# Designing a nanobody against a DUF3572 protein

The target is a DUF3572 domain-containing protein from Rhodospirillales, possibly one domain of it. The site considered here is mostly helical, mixing nonpolar and charged side chains beside a short acidic loop.

Target sequence: MDPFKPYQPRPKVVIPKLTVEDAETIAIKAMAFIAADEDLMPRFINLTGCDSLDDVRGRLTERAFLGSVLDFVLGNEQTTIAFAQSLSMAPEVTMLARAKLP

Starting nanobody (VHH): QVQLVESGGGLVQAGGSLRLSCAASRYTEYTSAVAWFRRAPGKEREFVAAISLSDGSTYYADSVKGRFTISRDHAKNTVSLQMNSLRPEDTAVYYCAILYLGLDVPPERYYAYWGQGTRVTVSA

Modelled complex:
């Protein structure tokens, strides 16, 4: 138990304007969030039609693929909330990032 | 949610040694590598070393090759960075980070989970 931590609230930073590069970074972090979850990753592979982990890795530079990663997160409210909490950001930021990607 | 904690930083004279540790709360089957990065005052964060969790391959920045050794404790969720022959330019906050879906050493933005950092100061 660390008594020096109880009053450090999570920052709720809303990014008022996202660049395409910001959106790409958010989508890459969403992919890592999915990959860290034993339930989400198999479902992502199944839904996106990726053949393997190497296929996913090779597509991380494709903006359209990154958009599909965010679509997966946005398709489930609990996933959207959990992902936003993992980055200490408002849940709306994920949808703003999606809008920046094809 | 994965938590990373670095430890082992401190003050050391040039020519000395330190050993940093990175403890992860867990790894999954999709965790591919653990890397160390560092940020010197006034500079951007830079890659230092990485170890693949799949085959144990190691990778080093040219500036530390031959002086630093990254290793994994196979019985624990820890990765260590042994830093020998330290120089004042090694002064930085050192961060560990986890890579999923691994390439060998991708750009920094591909690392999703980061520790809070441990400070290393090398005095002349």
């Amino acid at each position: 138990m660390d008594p020096f931590k109880p009053y450090q609230p999570r920052p709720k930073v809303v990014i008022p304007k996202l660049t395409v590069e910001d959106a790409e970074t958010i989508a890459i972090k969403a992919m890592a969030f999915i990959a860290a979850d034993e339930d989400l990753m198999p479902r992502f592979i199944n839904l996106t039609g990726c053949d393997s982990l190497d296929d996913v890795r090779g597509r991380l530079t494709e903006r359209a693929f990154l958009g599909s990663v965010l679509d997966f997160v946005l398709g489930n409210e609990q996933t959207t909330i959990a992902f936003a909490q993992s980055l200490s950001m408002a849940p709306e930021v994920t949808m703003l990032a999606r809008a920046k990607l094809p | 949610q994965v938590q990373l904690v670095e430890s082992g930083g401190g003050l050391v004279q040039a020519g000395g040694s330190l050993r940093l540790s990175c403890a992860a709360s867990r790894y999954t089957e999709y965790t591919s590598a653990v890397a160390w990065f560092r940020r010197a005052p006034g500079k951007e964060r830079e890659f230092v070393a990485a170890i693949s969790l799949s085959d144990g391959s190691t990778y080093y920045a040219d500036s530390v090759k031959g002086r630093f050794t990254i290793s994994r404790d196979h019985a624990k969720n820890t990765v260590s960075l042994q830093m020998n022959s330290l120089r004042p330019e090694d002064t930085a906050v050192y961060y560990c980070a986890i890579l999923y879906l691994g390439l060998d050493v991708p750009p920094e933005r591909y690392y999703a989970y980061w520790g809070q950092g441990t400070r290393v100061t090398v005095s002349a």

All structures and binding effects are computed, and none has been tested experimentally. Each design changes the baseline, meaning the best binder so far. Numbering is sequential along each chain, and CDR1, CDR2 and CDR3 are the nanobody's binding loops.

## T28A/Y100K

The starting binder has no reliable pose, so its contacts are unknown. With alanine replacing Thr28 (CDR1) and lysine replacing Tyr100 (CDR3), how does this design rank?

Prediction: Below the baseline. The pose stays uncertain and offers no explanation.

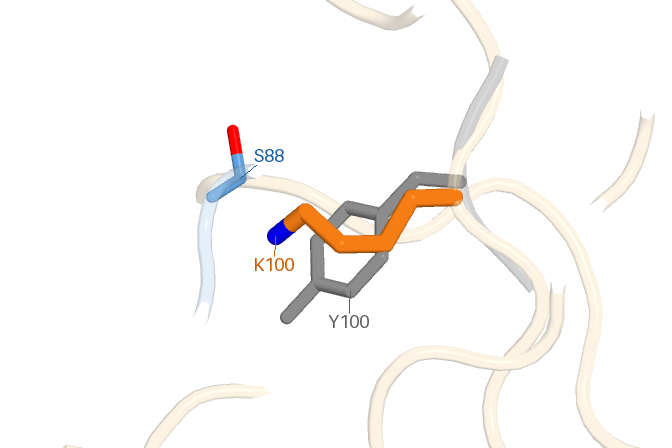
Y100K near target Ser88, with the old binder overlaid on the new pose (old side chain gray, new orange, target blue). The close-ups each come from a single predicted structure, whose polar contacts are dashed; the text follows the consensus of the predictions, so the two can differ.

## L103V

Leu103 in CDR3 shortens to valine. What is the impact on binding?

Prediction: Binding strength is about the same, and leucine stays. Val103 makes no consistent target contact.

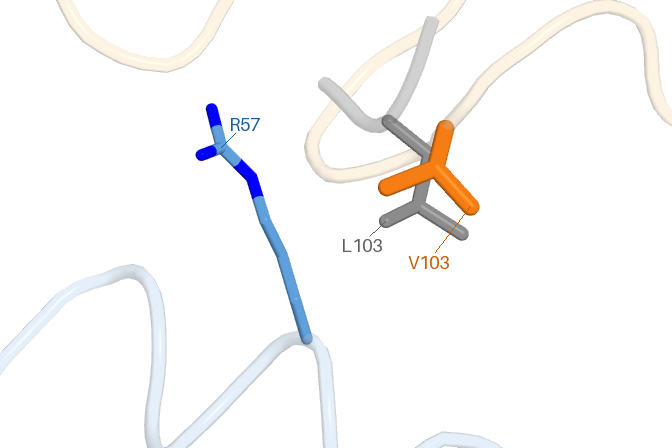
L103V near target Arg57.

## Y30M/Y113F

Tyr30 (CDR1) becomes methionine, and Tyr113 (CDR3) loses its hydroxyl. Does this raise binding?

Prediction: It doesn't; it lowers it. No dependable pose shows why.

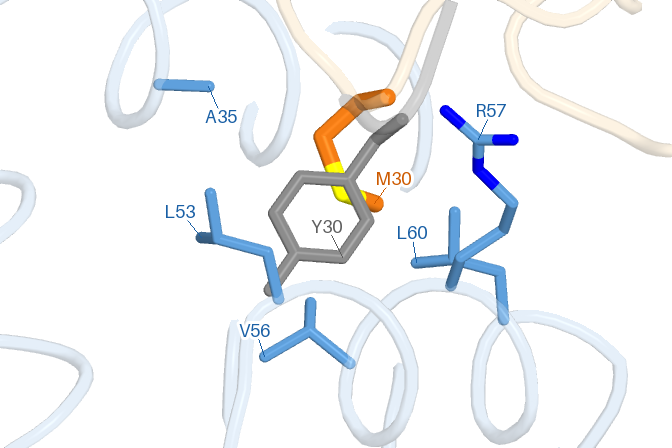
Y30M near target Ala35, Leu53 and Arg57, with the old binder overlaid.

## T28M/A112M

Thr28 (CDR1) and Ala112 (CDR3) both become the longer methionine. Does the design lose affinity?

Prediction: Yes, affinity is lost. Neither methionine can be placed reliably.

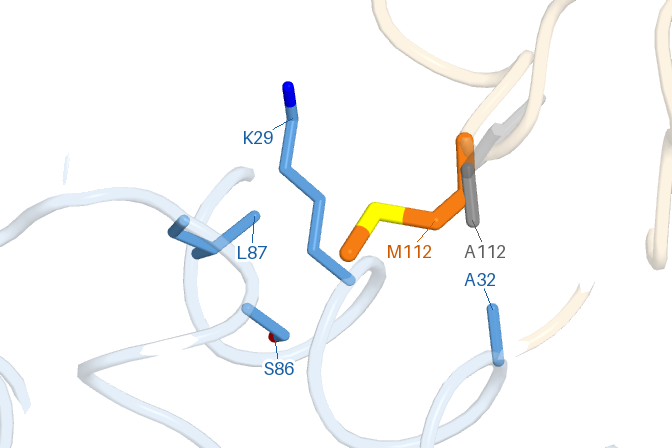
A112M near target Lys29, Ala32, Ser86 and Leu87.

## L99N

Nonpolar Leu99 in CDR3 becomes polar asparagine. What follows for binding?

Prediction: Binding becomes weaker. With the pose unresolved, the cause is unclear.

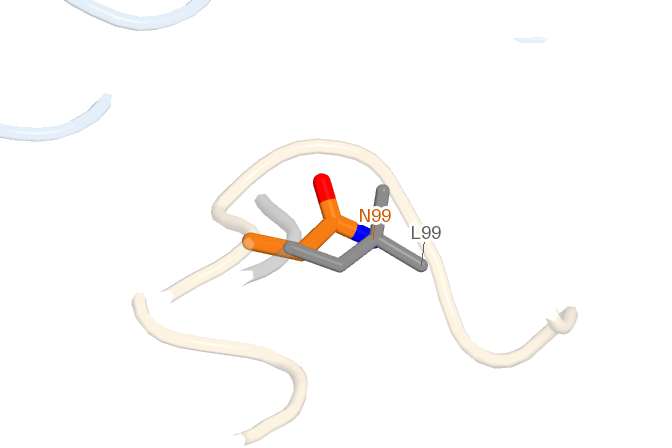
L99N, with no target residue close enough to draw.

## G102I

Flexible Gly102 in CDR3 becomes branched isoleucine. Where does this design rank?

Prediction: Below the baseline. Contacts remain unknown, though the loop may need glycine's flexibility.

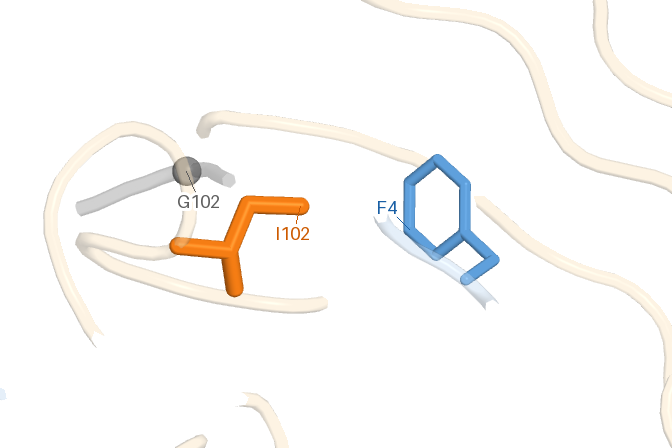
G102I near target Phe4, with the old binder overlaid.

## E29R/P107D

Glu29 (CDR1) reverses charge to arginine, and Pro107 (CDR3) becomes aspartate. How is binding affected?

Prediction: Binding strength increases, and both changes enter the baseline. A credible pose emerges, with a backbone hydrogen bond between Arg29 and target Glu38 but no stable contact for Asp107. Removing a negative charge near the acidic loop may help, although neither change is tested alone.

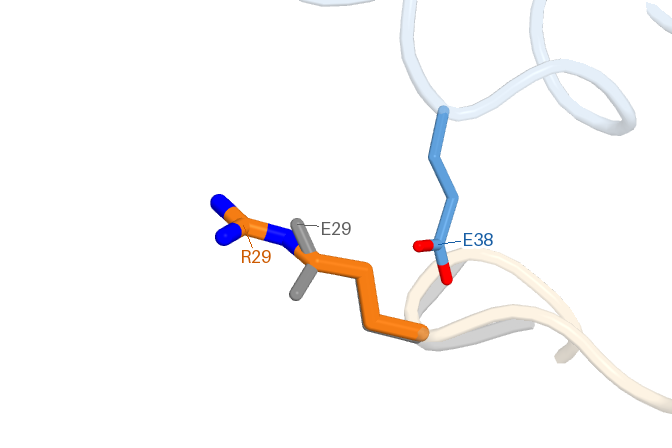
E29R near target Glu38.

## V105P

Val105 in CDR3, which has no lasting target contact, becomes proline. Does binding rise?

Prediction: It does, and Pro105 is kept. It also lacks steady contact, but binder Ala112 now meets target Lys29, and binder Tyr113 meets target Phe33. Proline may stiffen the loop in a useful shape.

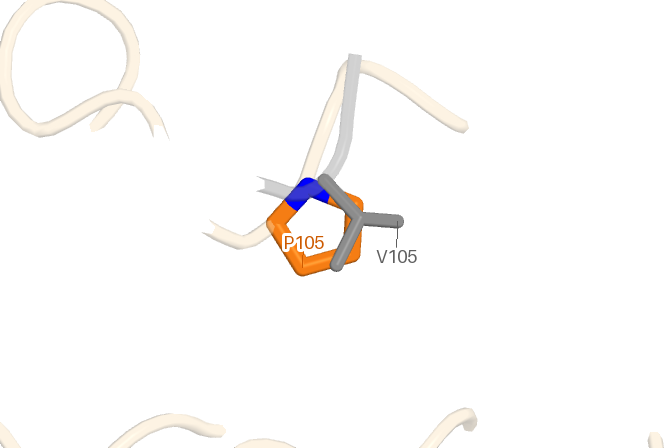
V105P, with no target residue close enough to draw.

## Y30V/R109F

Tyr30 (CDR1) rests against target Ala35, Met41 and Leu53, while Arg109 (CDR3) grazes target Thr25, Ile28 and Lys29. Is affinity lost when they become valine and phenylalanine?

Prediction: Yes, a great deal, and the pose becomes unreliable. Valine may not fill the tyrosine's nonpolar patch, but R109F could also contribute.

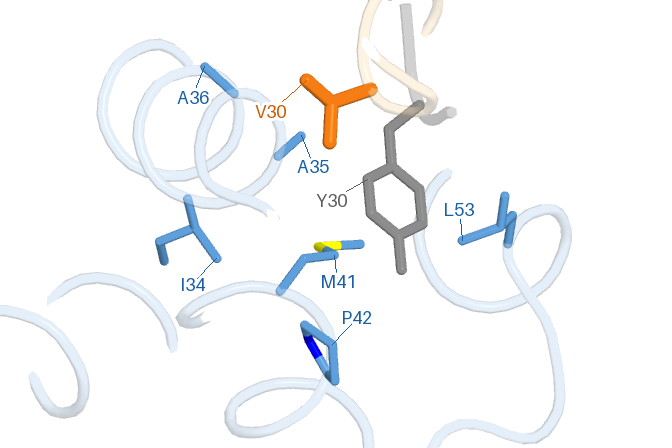
Y30V overlaid on the earlier pose, near target Ala35, Met41 and Leu53.

## S52D

Ser52 in CDR2, with no regular target partner, becomes aspartate. What is the consequence?

Prediction: Binding becomes stronger, so Asp52 joins the baseline. It finds no partner either, leaving the gain unexplained.

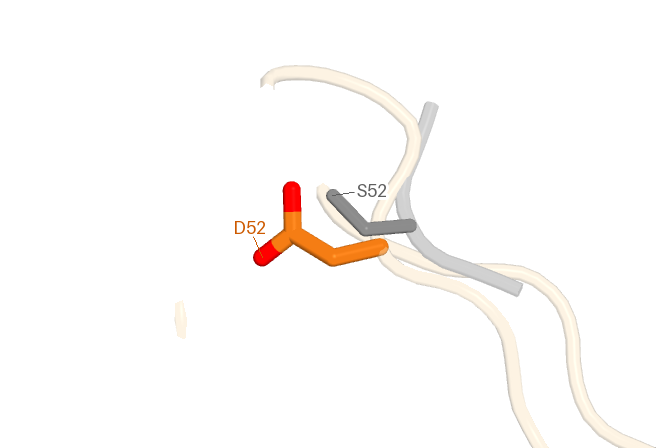
S52D, with no target residue close enough to draw.

## R26Q/Y110R

Arg26 (CDR1) brushes target Ala36, and Tyr110 (CDR3) lies against target Ile28. How does a design with glutamine and arginine in their places rank?

Prediction: Far below the baseline. Both contacts persist, so they do not explain the drop. Charged arginine may suit nonpolar Ile28 poorly, though R26Q could share the cost.

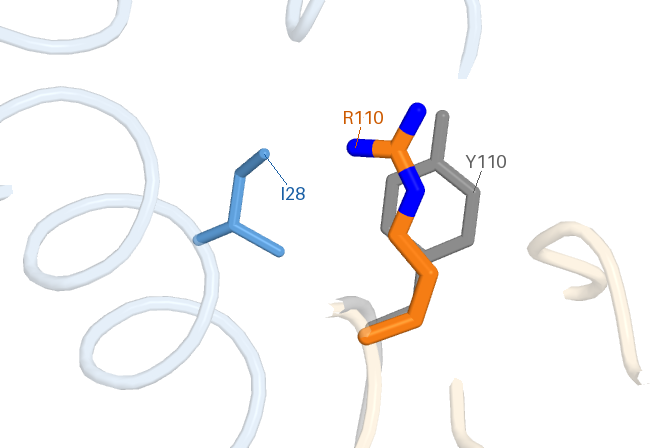
Y110R near target Ile28.

## Y100L/A112V

In CDR3, Tyr100 covers target Ala32, Ala35 and Ala36, and Ala112 touches target Lys29. What impact do leucine and valine, respectively, have?

Prediction: Binding strength decreases sharply. Yet Leu100 meets the same alanines, Val112 adds target Ala32, and binder Arg26 gains a salt bridge to target Glu38. Perhaps leucine covers the alanines less well than a flat ring, but the two changes are not separated.

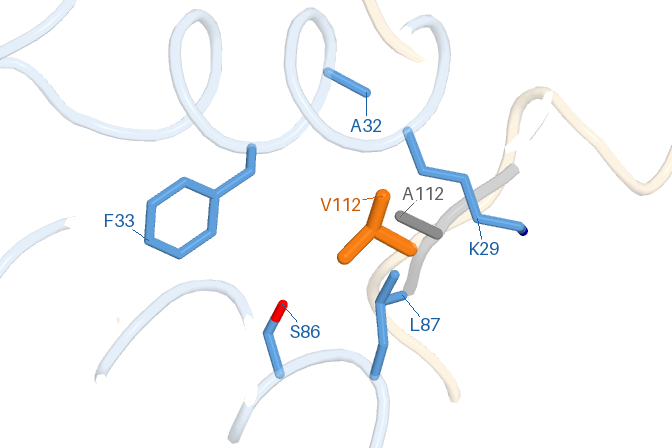
A112V near target Lys29, Ala32 and Leu87.

## Y100I

Tyr100, lying over those alanines, now becomes isoleucine with no other change. Does this raise binding?

Prediction: It doesn't; it lowers it greatly, and the pose is no longer dependable. Small alanines probably leave room for a broad aromatic ring that branched side chains cannot replace, which also fits the leucine design.

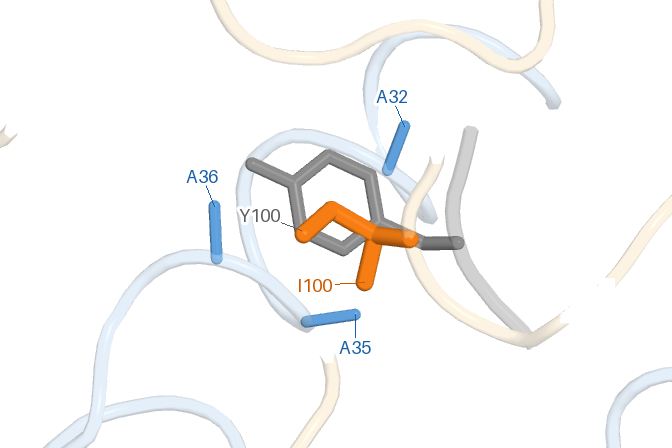
Y100I near target Ala32, Ala35 and Ala36.

## Y110W

Tyr110, against target Ile28, grows to tryptophan. Does the design lose affinity?

Prediction: No, affinity is roughly preserved, and the baseline keeps tyrosine. Trp110 also reaches target Leu60 without evident benefit, suggesting that either ring suffices.

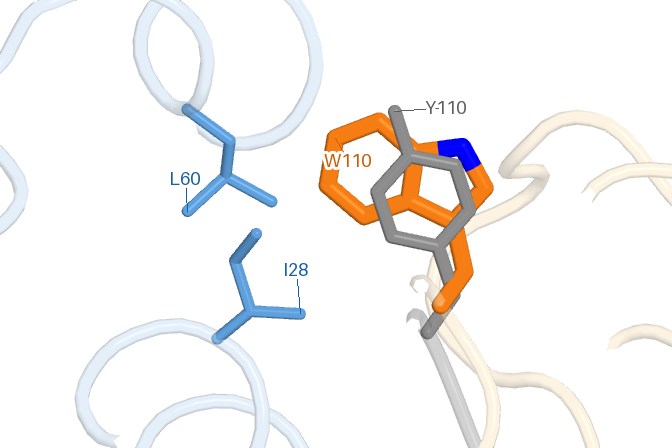
Y110W near target Ile28 and Leu60.

## S54R/A112V

Ser54 (CDR2), without a consistent contact, becomes arginine. Ala112 (CDR3), against target Lys29, becomes valine. What happens to binding?

Prediction: Binding becomes stronger, and both changes are kept. Val112 sits against target Ala32 and Leu87, and binder Tyr113 gains target Ser86. Arg54 lies near target Arg57, a normally unfavorable pairing of like charges. Better nonpolar packing may outweigh this, but neither change can be credited alone. Valine's presence here suggests that Y100L drove the earlier paired loss.

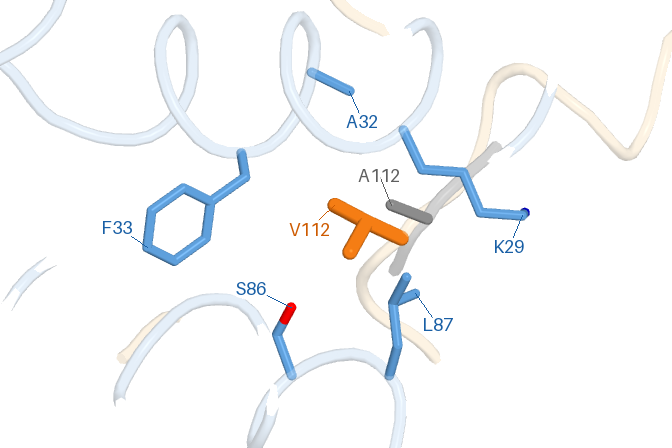
A112V near target Ala32, Phe33, Ser86 and Leu87.

## T28F/L101D

Thr28 (CDR1) hydrogen-bonds to the backbone of target Ala35 and touches Ala36 and Glu38. Leu101 (CDR3) contacts target Met31 and Ala35, with a backbone hydrogen bond to Arg57. With phenylalanine and aspartate replacing them, where does the design rank?

Prediction: Far below the baseline, with no trustworthy pose. Phenylalanine lacks threonine's hydroxyl, and aspartate brings charge to a nonpolar patch. Either could be responsible.

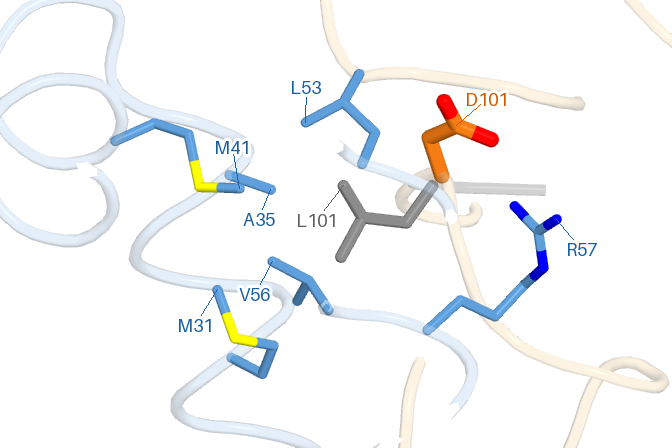
L101D overlaid on the earlier pose, near target Met31, Ala35 and Arg57.

## T28Y/R109T

Thr28, bonded to target Ala35, becomes tyrosine. Arg109, now resting on target Thr25, becomes threonine. How is binding affected?

Prediction: Binding strength decreases steeply, and the pose is uncertain. Tyrosine may be too long to preserve the hydrogen bond, or threonine too short to reach Thr25.

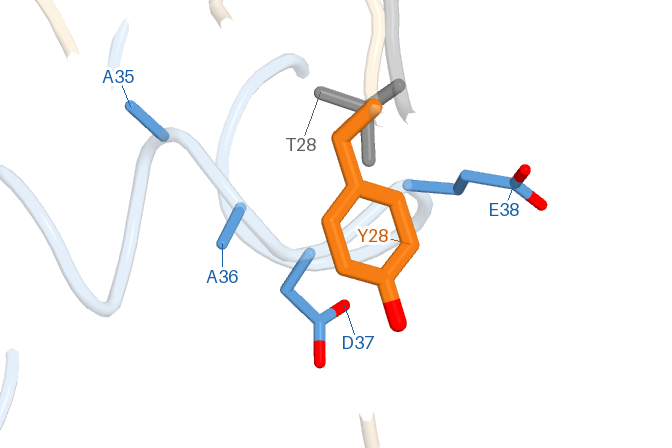
T28Y near target Ala35, Ala36, Asp37 and Glu38.

## Y30L/L103E

Tyr30, against target Ala35, Met41 and Leu53, becomes leucine. Leu103 (CDR3), against target Arg57 and Leu60, becomes glutamate. Does binding rise?

Prediction: It doesn't; it falls sharply, and no reliable pose remains. Losing the ring, the nonpolar contact with Leu60, or both may outweigh any attraction between glutamate and Arg57.

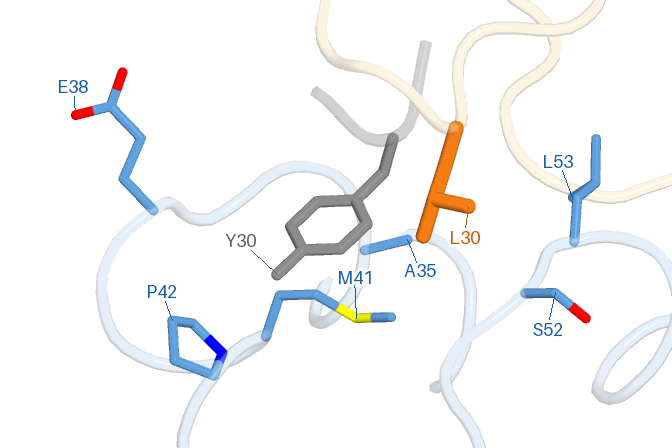
Y30L near target Ala35, Met41, Pro42 and Leu53.

## E29R/S52D/S54R/V105P/P107D/A112V

The best design carries these six changes. It is predicted to bind far better than the start, with a confidently modeled interface.

Final sequence: QVQLVESGGGLVQAGGSLRLSCAASRYTRYTSAVAWFRRAPGKEREFVAAIDLRDGSTYYADSVKGRFTISRDHAKNTVSLQMNSLRPEDTAVYYCAILYLGLDPPDERYYVYWGQGTRVTVSA

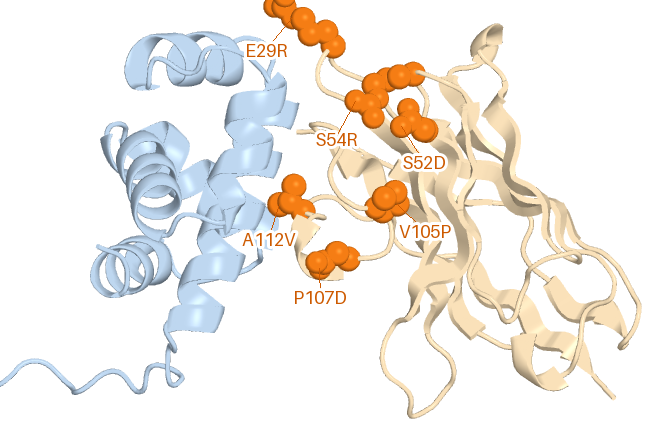
The final complex, with the target pale blue, the binder pale orange and changed side chains as orange spheres.

## What this target wants from a binder

The predictions favor a largely nonpolar interface carried by CDR1 and CDR3. The clearest preference is for aromatic Tyr100 over target Ala32, Ala35 and Ala36. Position 110 accepts tyrosine or tryptophan against target Ile28.

Paired changes suggest, less firmly, keeping Tyr30 against target Met41 and Leu53, Leu101 against target Met31, Leu103 against target Leu60, and compact Val112 against target Ala32 and Leu87. They also favor small, hydrogen-bonding Thr28, arginine at binder position 29 beside the acidic loop, and long Arg109 reaching target Thr25. Pro105 and Asp52 improve predicted binding without steady contacts of their own.

The models argue against branched aliphatic replacements for Tyr100 and probably Tyr30. With the same doubt about paired changes, they also disfavor bulky residues at 28 and charges at 101, 103 or 110.